Substitutions in a nanobody directed at an ArsR-type protein

The target is an HTH arsR-type domain-containing protein from a Flavobacteriia bacterium.

Target sequence: MYKYTGLFKALSDETRLRILHILMVAEKELCACEFTDVLEVTTYNISKHIKILKNANLIAERKEGRWVYYSIKTNKANFHNYIQKAILEMENAQLKKDIKELGERLKLRIDETCPVGVQKGHLKSKSGIKCC

Starting nanobody, numbered sequentially along the chain: QVQLVESGGGLVQPGGSLRLSCAASGFTVGDKAMSWVRQAPGEGFEWVSSILRKGYTIDGDSAKGRFTTSRDDAKNTLYLQMSNLQPEDTGVYYCATPQIGDYYGGLDSWGQGTQVTVSS

Predicted complex (target, then binder):
């Protein structure tokens, strides 16, 4: 029973649902800086939510050199597939904005990679940023 | 399984227009992110545009303002409307999808491509 309650607890947060939603909409790996810019949530809070989603086996992590990418975790179980479909069907003003911001952020990629860091707020210059 | 068939390429004069089609089978075009990529003679692949799940489109620098990506769910077909074509747009155009059944990483399924030639 703890596997299911842990899963639903991980899903019971606005920011975590938004993270999962844009990963599903994009069908791409995203990095922490992209979540920060798209969702307008600090890098610190993104890292916290990512850890919770990883521990719930909802997202996968891939390290490439100093870059870390996240994607929806693939799973054969119907239960997880139904949860992912339910999340994708969510619709409101914030989620529509997230999709728009996702599209704008993905335009900054070179060759399907994320070479630039966080672009919004009082953030470090792109030089030395290692979110991608 | 998943099959993608591009069509609509051809020879066109500079400033002309073409509409490329990508007929899909084995999945519903509205259920997956899809992309157009192209390859000029002797060059690598260049990303042209994408349409995300839920219909938001992203244009690459070379496509901005001239190309429009759309889909028709009833025909299960992705389109690339190209206008104001220039010789630099010459190449083979492909449509592609992410890996089947998984949301992890890269483009996995590609069509055979359709040739676009822009020449006087």
């Amino acid at each position: 029973m703890y596997k299911y309650t842990g899963l639903f607890k991980a899903l019971s947060d606005e920011t975590r649902l938004r993270i999962l939603h844009i990963l599903m909409v994009a069908e791409k790996e995203l990095c922490a800086c992209e979540f920060t810019d798209v969702l307008e949530v600090t890098t610190y809070n993104i890292s916290k939510h990512i850890k919770i989603l990883k521990n719930a086996n909802l997202i996968a992590e891939r390290k490439e050199g100093r870059w870390v990418y996240y994607s929806i975790k693939t799973n054969k179980a119907n239960f997880h597939n139904y949860i992912q479909k339910a999340i994708l069907e969510m619709e409101n003003a914030q989620l529509k904005k997230d999709i728009k911001e996702l599209g704008e952020r993905l335009k900054l990629r070179i060759d399907e990679t994320c070479p630039v860091g966080v672009q919004k707020g009082h953030l470090k210059s792109k030089s030395g940023i290692k979110c991608c | 399984q998943v099959q993608l068939v591009e069509s609509g390429g051809g020879l066109v004069q500079p400033g002309g227009s073409l509409r490329l089609s990508c007929a899909a089978s084995g999945f519903t075009v509205g259920d997956k992110a899809m992309s157009w990529v192209r390859q000029a003679p002797g060059e690598g692949f260049e990303w042209v545009s994408s349409i995300l799940r839920k219909g938001y489109t992203i244009d690459g620098d070379s496509a901005k303002g001239r190309f429009t990506t759309s889909r028709d769910d009833a025909k299960n077909t992705l389109y690339l409307q190209m206008s104001n074509l220039q010789p630099e747009d010459t190449g083979v155009y492909y449509c592609a999808t992410p890996q089947i059944g998984d949301y992890y990483g890269g483009l996995d399924s590609w069509g055979q491509g359709t040739q676009v030639t822009v020449s006087s």

All structures and binding outcomes here are computational estimates, and none has been measured.

The first trial makes K54R in CDR2 of the starting design, the initial template. The lysine lies against target V25, L88 and I99, and hydrogen-bonds to H21 and the backbone of L88 and M90. The variant looks, in prediction, like a far worse binder than the template. No reliable complex emerges, perhaps because arginine's broad guanidinium group cannot fit a site suited to a compact amine.

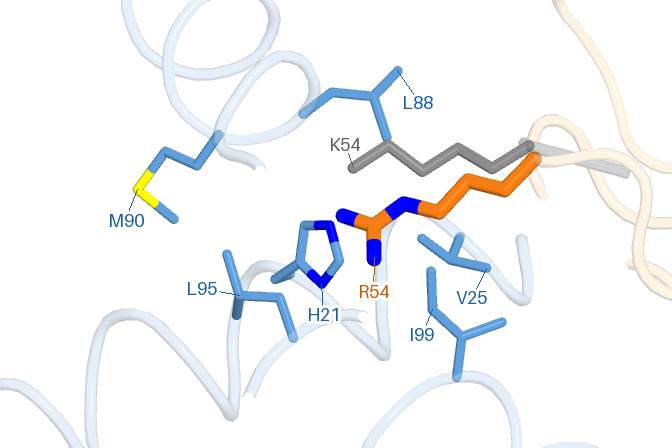
K54R overlaid on the template's pose near target H21, V25, L88, M90 and I99, with the old side chain gray, the new one orange and target residues blue. Each close-up shows one of several predicted models, with close polar atoms joined by dashes; only those that persist from model to model count as bonds in the text.

K32R alters a CDR1 lysine that forms a salt bridge with target E27. Predicted affinity is higher, and the variant becomes the template. Arginine keeps the bridge and also rests against E27, while binder R53 loses its own bridge to that glutamate. The longer side chain may engage the acid more fully.

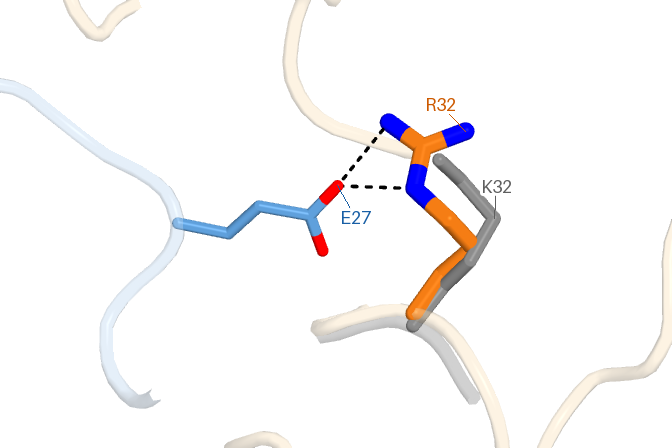
K32R with target E27.

In CDR2, I58Y replaces an isoleucine lying on target G103, L106 and K107. Modelled binding improves, and the substitution is carried forward. Tyrosine meets the same residues, and binder Y103 gains contact with target R62. Glycine leaves an open patch on the target helix, which a flat ring probably covers better.

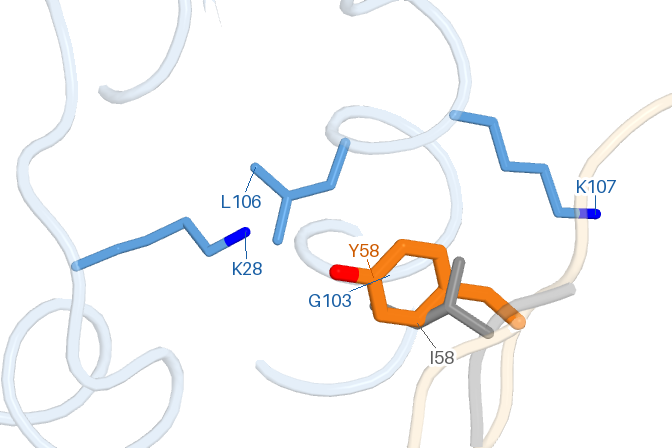
I58Y with target G103, L106 and K107.

The next trial, R32Y, exchanges the arginine paired with target E27 for an aromatic residue. The prediction is a large reduction in binding, so arginine stays. The variant has no dependable docked position. Lysine and arginine both offer E27 a positive charge, and its absence is the likely cause.

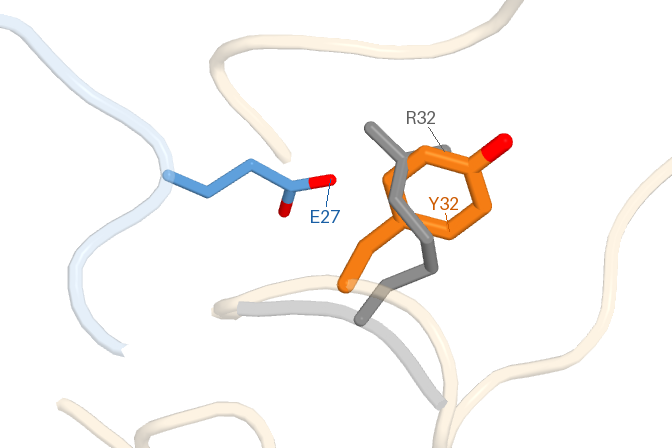
R32Y with target E27.

Y56D changes a CDR2 tyrosine that covers target I99, K100 and G103 and, in the current template, hydrogen-bonds to E104. With this substitution, the nanobody is expected to bind much more loosely. The model cannot place it with confidence. Aspartate presumably gives up the ring's broad contact while bringing a negative charge near E104.

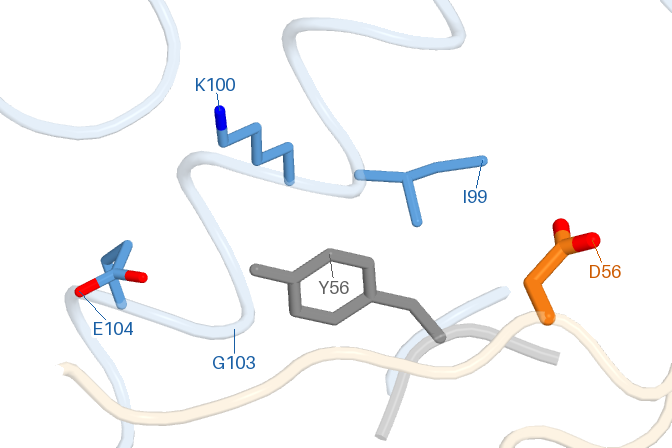
Y56D with target I99, K100, G103 and E104.

Y56L puts an aliphatic side chain in place of the same tyrosine. This variant looks like a much weaker binder in the model, and Y56 is retained. Leucine reaches only target I99, and binder K64 comes close to the like-charged target K107. Hydrophobicity alone appears insufficient without tyrosine's reach and hydroxyl group.

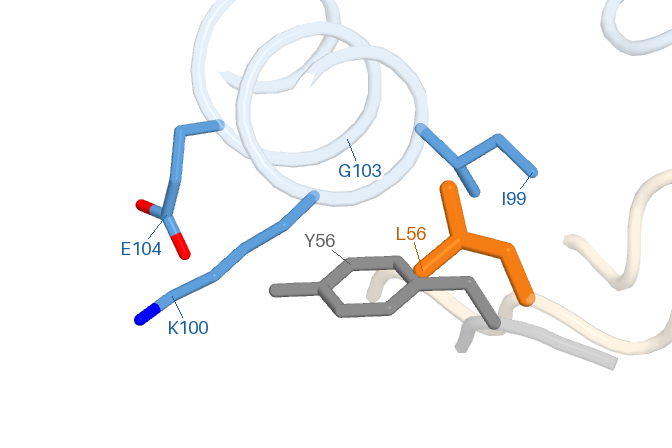
Y56L with target I99, K100, G103 and E104.

Y58V shrinks the residue spanning target G103, L106 and K107. Computed affinity is far lower than the template's. Valine still touches these residues, but the nanobody shifts and its Y103 leaves target R62. The smaller side chain probably fills the patch poorly, even with the same neighbors.

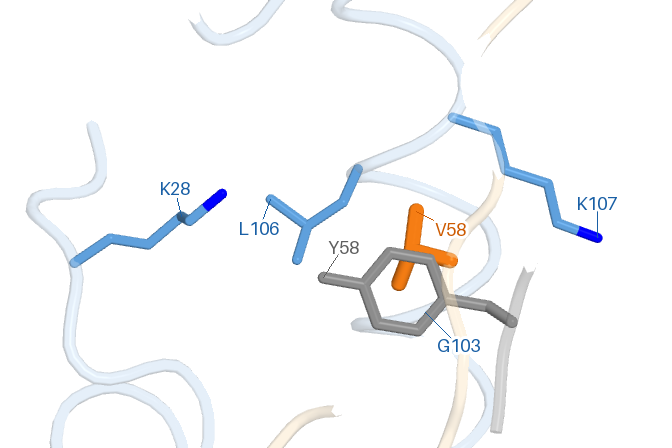
Y58V with target G103, L106 and K107.

R53P replaces a CDR2 arginine that hydrogen-bonds to the backbone of target M24 and lies along V25 and E27, its salt bridge to E27 present again in this template. Its main chain also hydrogen-bonds to that of V25. Predicted binding deteriorates sharply, and no credible complex is found. Proline lacks both the long charged side chain and a backbone NH, and it constrains the loop; any of these could be responsible.

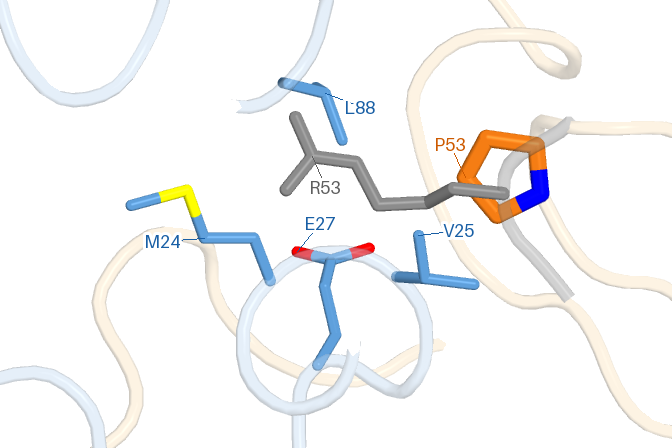
R53P overlaid on the template's pose near target M24, V25 and E27.

Y58H tests a different ring where tyrosine meets target G103, L106 and K107. The calculation indicates greatly reduced binding, and tyrosine remains. No trustworthy binding mode results. Histidine is smaller and more polar, which suggests that aromaticity alone does not satisfy this largely nonpolar patch.

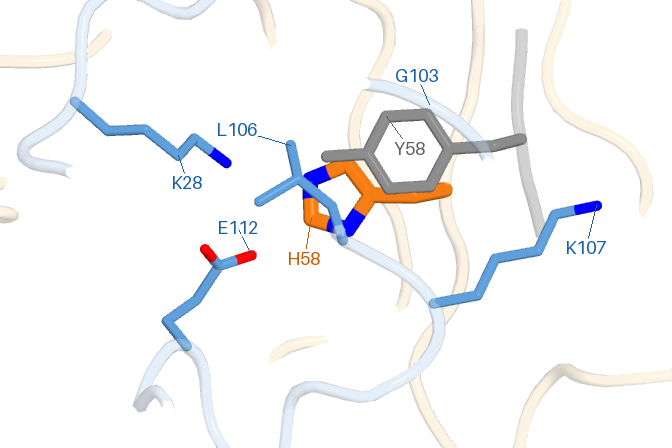
Y58H with target G103, L106 and K107.

Y58L substitutes leucine for that tyrosine. The nanobody is then predicted to bind more loosely, though the loss is smaller than with valine or histidine. Leucine moves to target I99, L102 and G103 as the whole binder shifts. Binder A33, L52 and D61 gain contacts with target E27, A26 and K107, respectively, but L52, K54 and Y56 lose those with target L102, I99 and K100. Tyrosine's combination of size and flat nonpolar surface seems to hold CDR2 in place best.

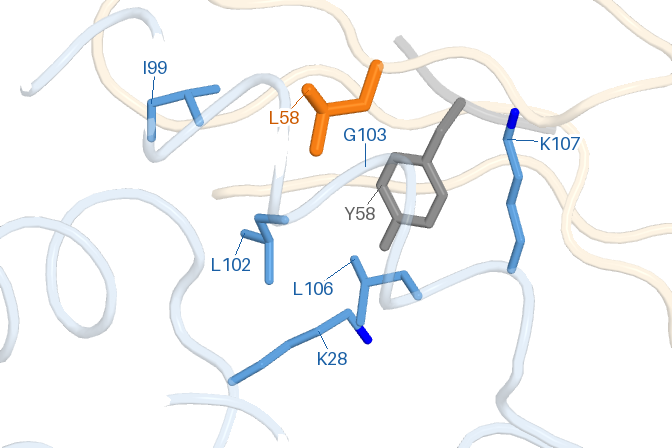
Y58L with target I99, L102, G103, L106 and K107.

D59M alters a CDR2 aspartate that only grazes target K107. The variant appears, computationally, to be a far poorer binder than the template, with no well-defined complex. So slight a contact does not explain the result, although the acid may matter for loop shape or for attraction to the lysine.

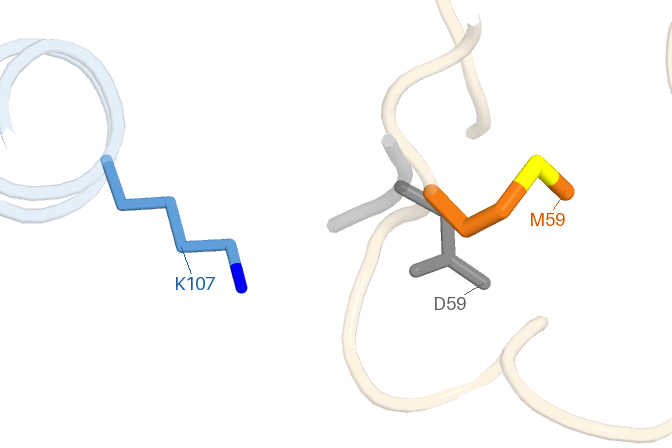
D59M with target K107.

In CDR3, G101A adds a methyl group to a glycine whose backbone hydrogen-bonds to target T74. Its estimated affinity is much lower, and glycine is kept. The docking becomes uncertain. The loop may need a conformation that favors glycine, or there may be no room for a side chain.

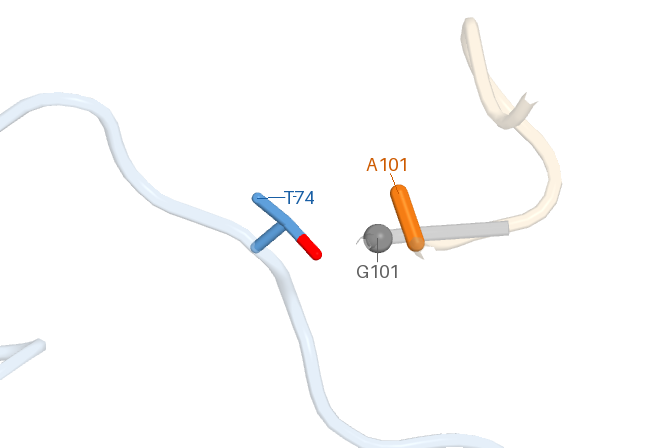
G101A with target T74.

D108Y changes a CDR3 aspartate with no consistent target contact. Computed binding improves, and this variant becomes the template. The tyrosine merely brushes target K28 and E112. Elsewhere, binder A33 gains contact with target E27, I100 settles against target T74, and D102 forms a main-chain hydrogen bond with T74, while Y103 leaves target R62. The benefit is therefore probably indirect, through a repositioned CDR3.

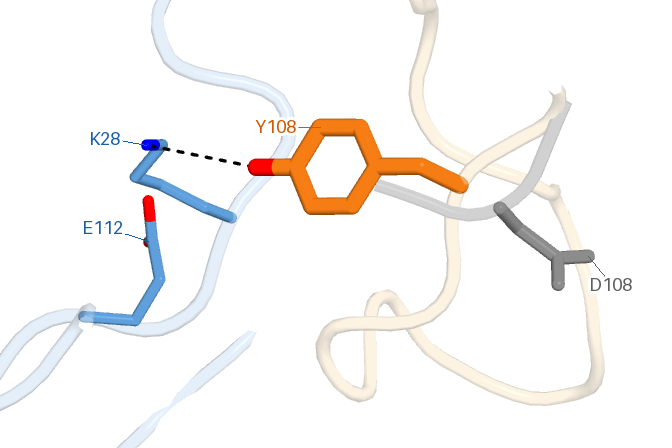
D108Y with target K28 and E112.

Y104H replaces a CDR3 tyrosine that now hydrogen-bonds to target E27 and rests against E27, K28 and T74. The predicted effect on binding is negligible, and the template is unchanged. Histidine lies against target R62 instead, and binder Y58 gains a hydrogen bond to target E112, while binder G101 and D102 lose their backbone bonds to T74. These gains and losses may roughly cancel.

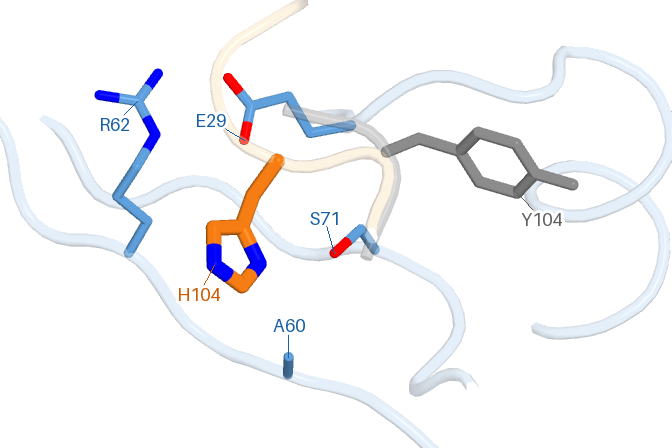
Y104H with target E29, A60, R62 and S71, the template overlaid on the variant's pose.

Y56H returns to the tyrosine that covers target I99, K100 and G103 and bonds to E104. With histidine there, the nanobody is expected to bind far less tightly, and no convincing complex is obtained. As with aspartate and leucine, the shorter side chain probably cannot both cover the helix and reach E104.

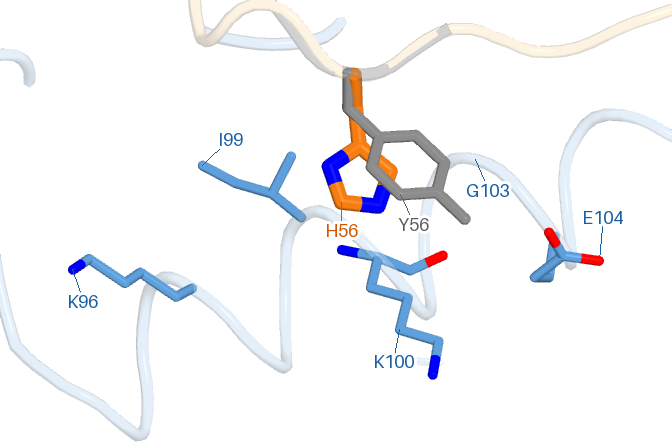
Y56H overlaid on the template's pose near target I99, K100, G103 and E104.

The best design overall carries K32R/I58Y/D108Y. It is predicted to bind far better than the starting nanobody, and its interface is modelled with confidence.

Final sequence: QVQLVESGGGLVQPGGSLRLSCAASGFTVGDRAMSWVRQAPGEGFEWVSSILRKGYTYDGDSAKGRFTTSRDDAKNTLYLQMSNLQPEDTGVYYCATPQIGDYYGGLYSWGQGTQVTVSS

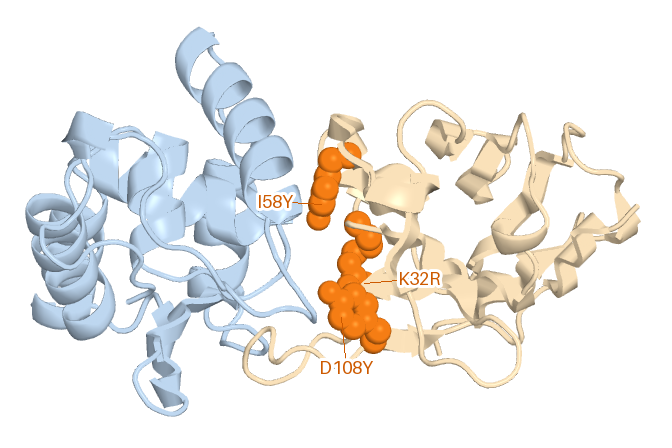
The final complex, with the target pale blue, the binder pale orange and the side chains changed by K32R/I58Y/D108Y as orange spheres.

Against this target, the predictions favor a positive charge at binder position 32, preferably arginine, facing target E27. In CDR2 they favor R53 along target M24 and V25, lysine at 54 bonding to target H21 and the backbone of L88 and M90, and tyrosines at 56 and 58 covering the target helix from I99 to K107. In CDR3 they favor glycine at 101, whose backbone meets target T74, and tyrosine over aspartate at the peripheral position 108, while 104 accepts tyrosine or histidine. They argue against tyrosine at 32, proline at 53, arginine at 54, smaller residues at 56 or 58, methionine in place of D59, and even an added methyl group at 101.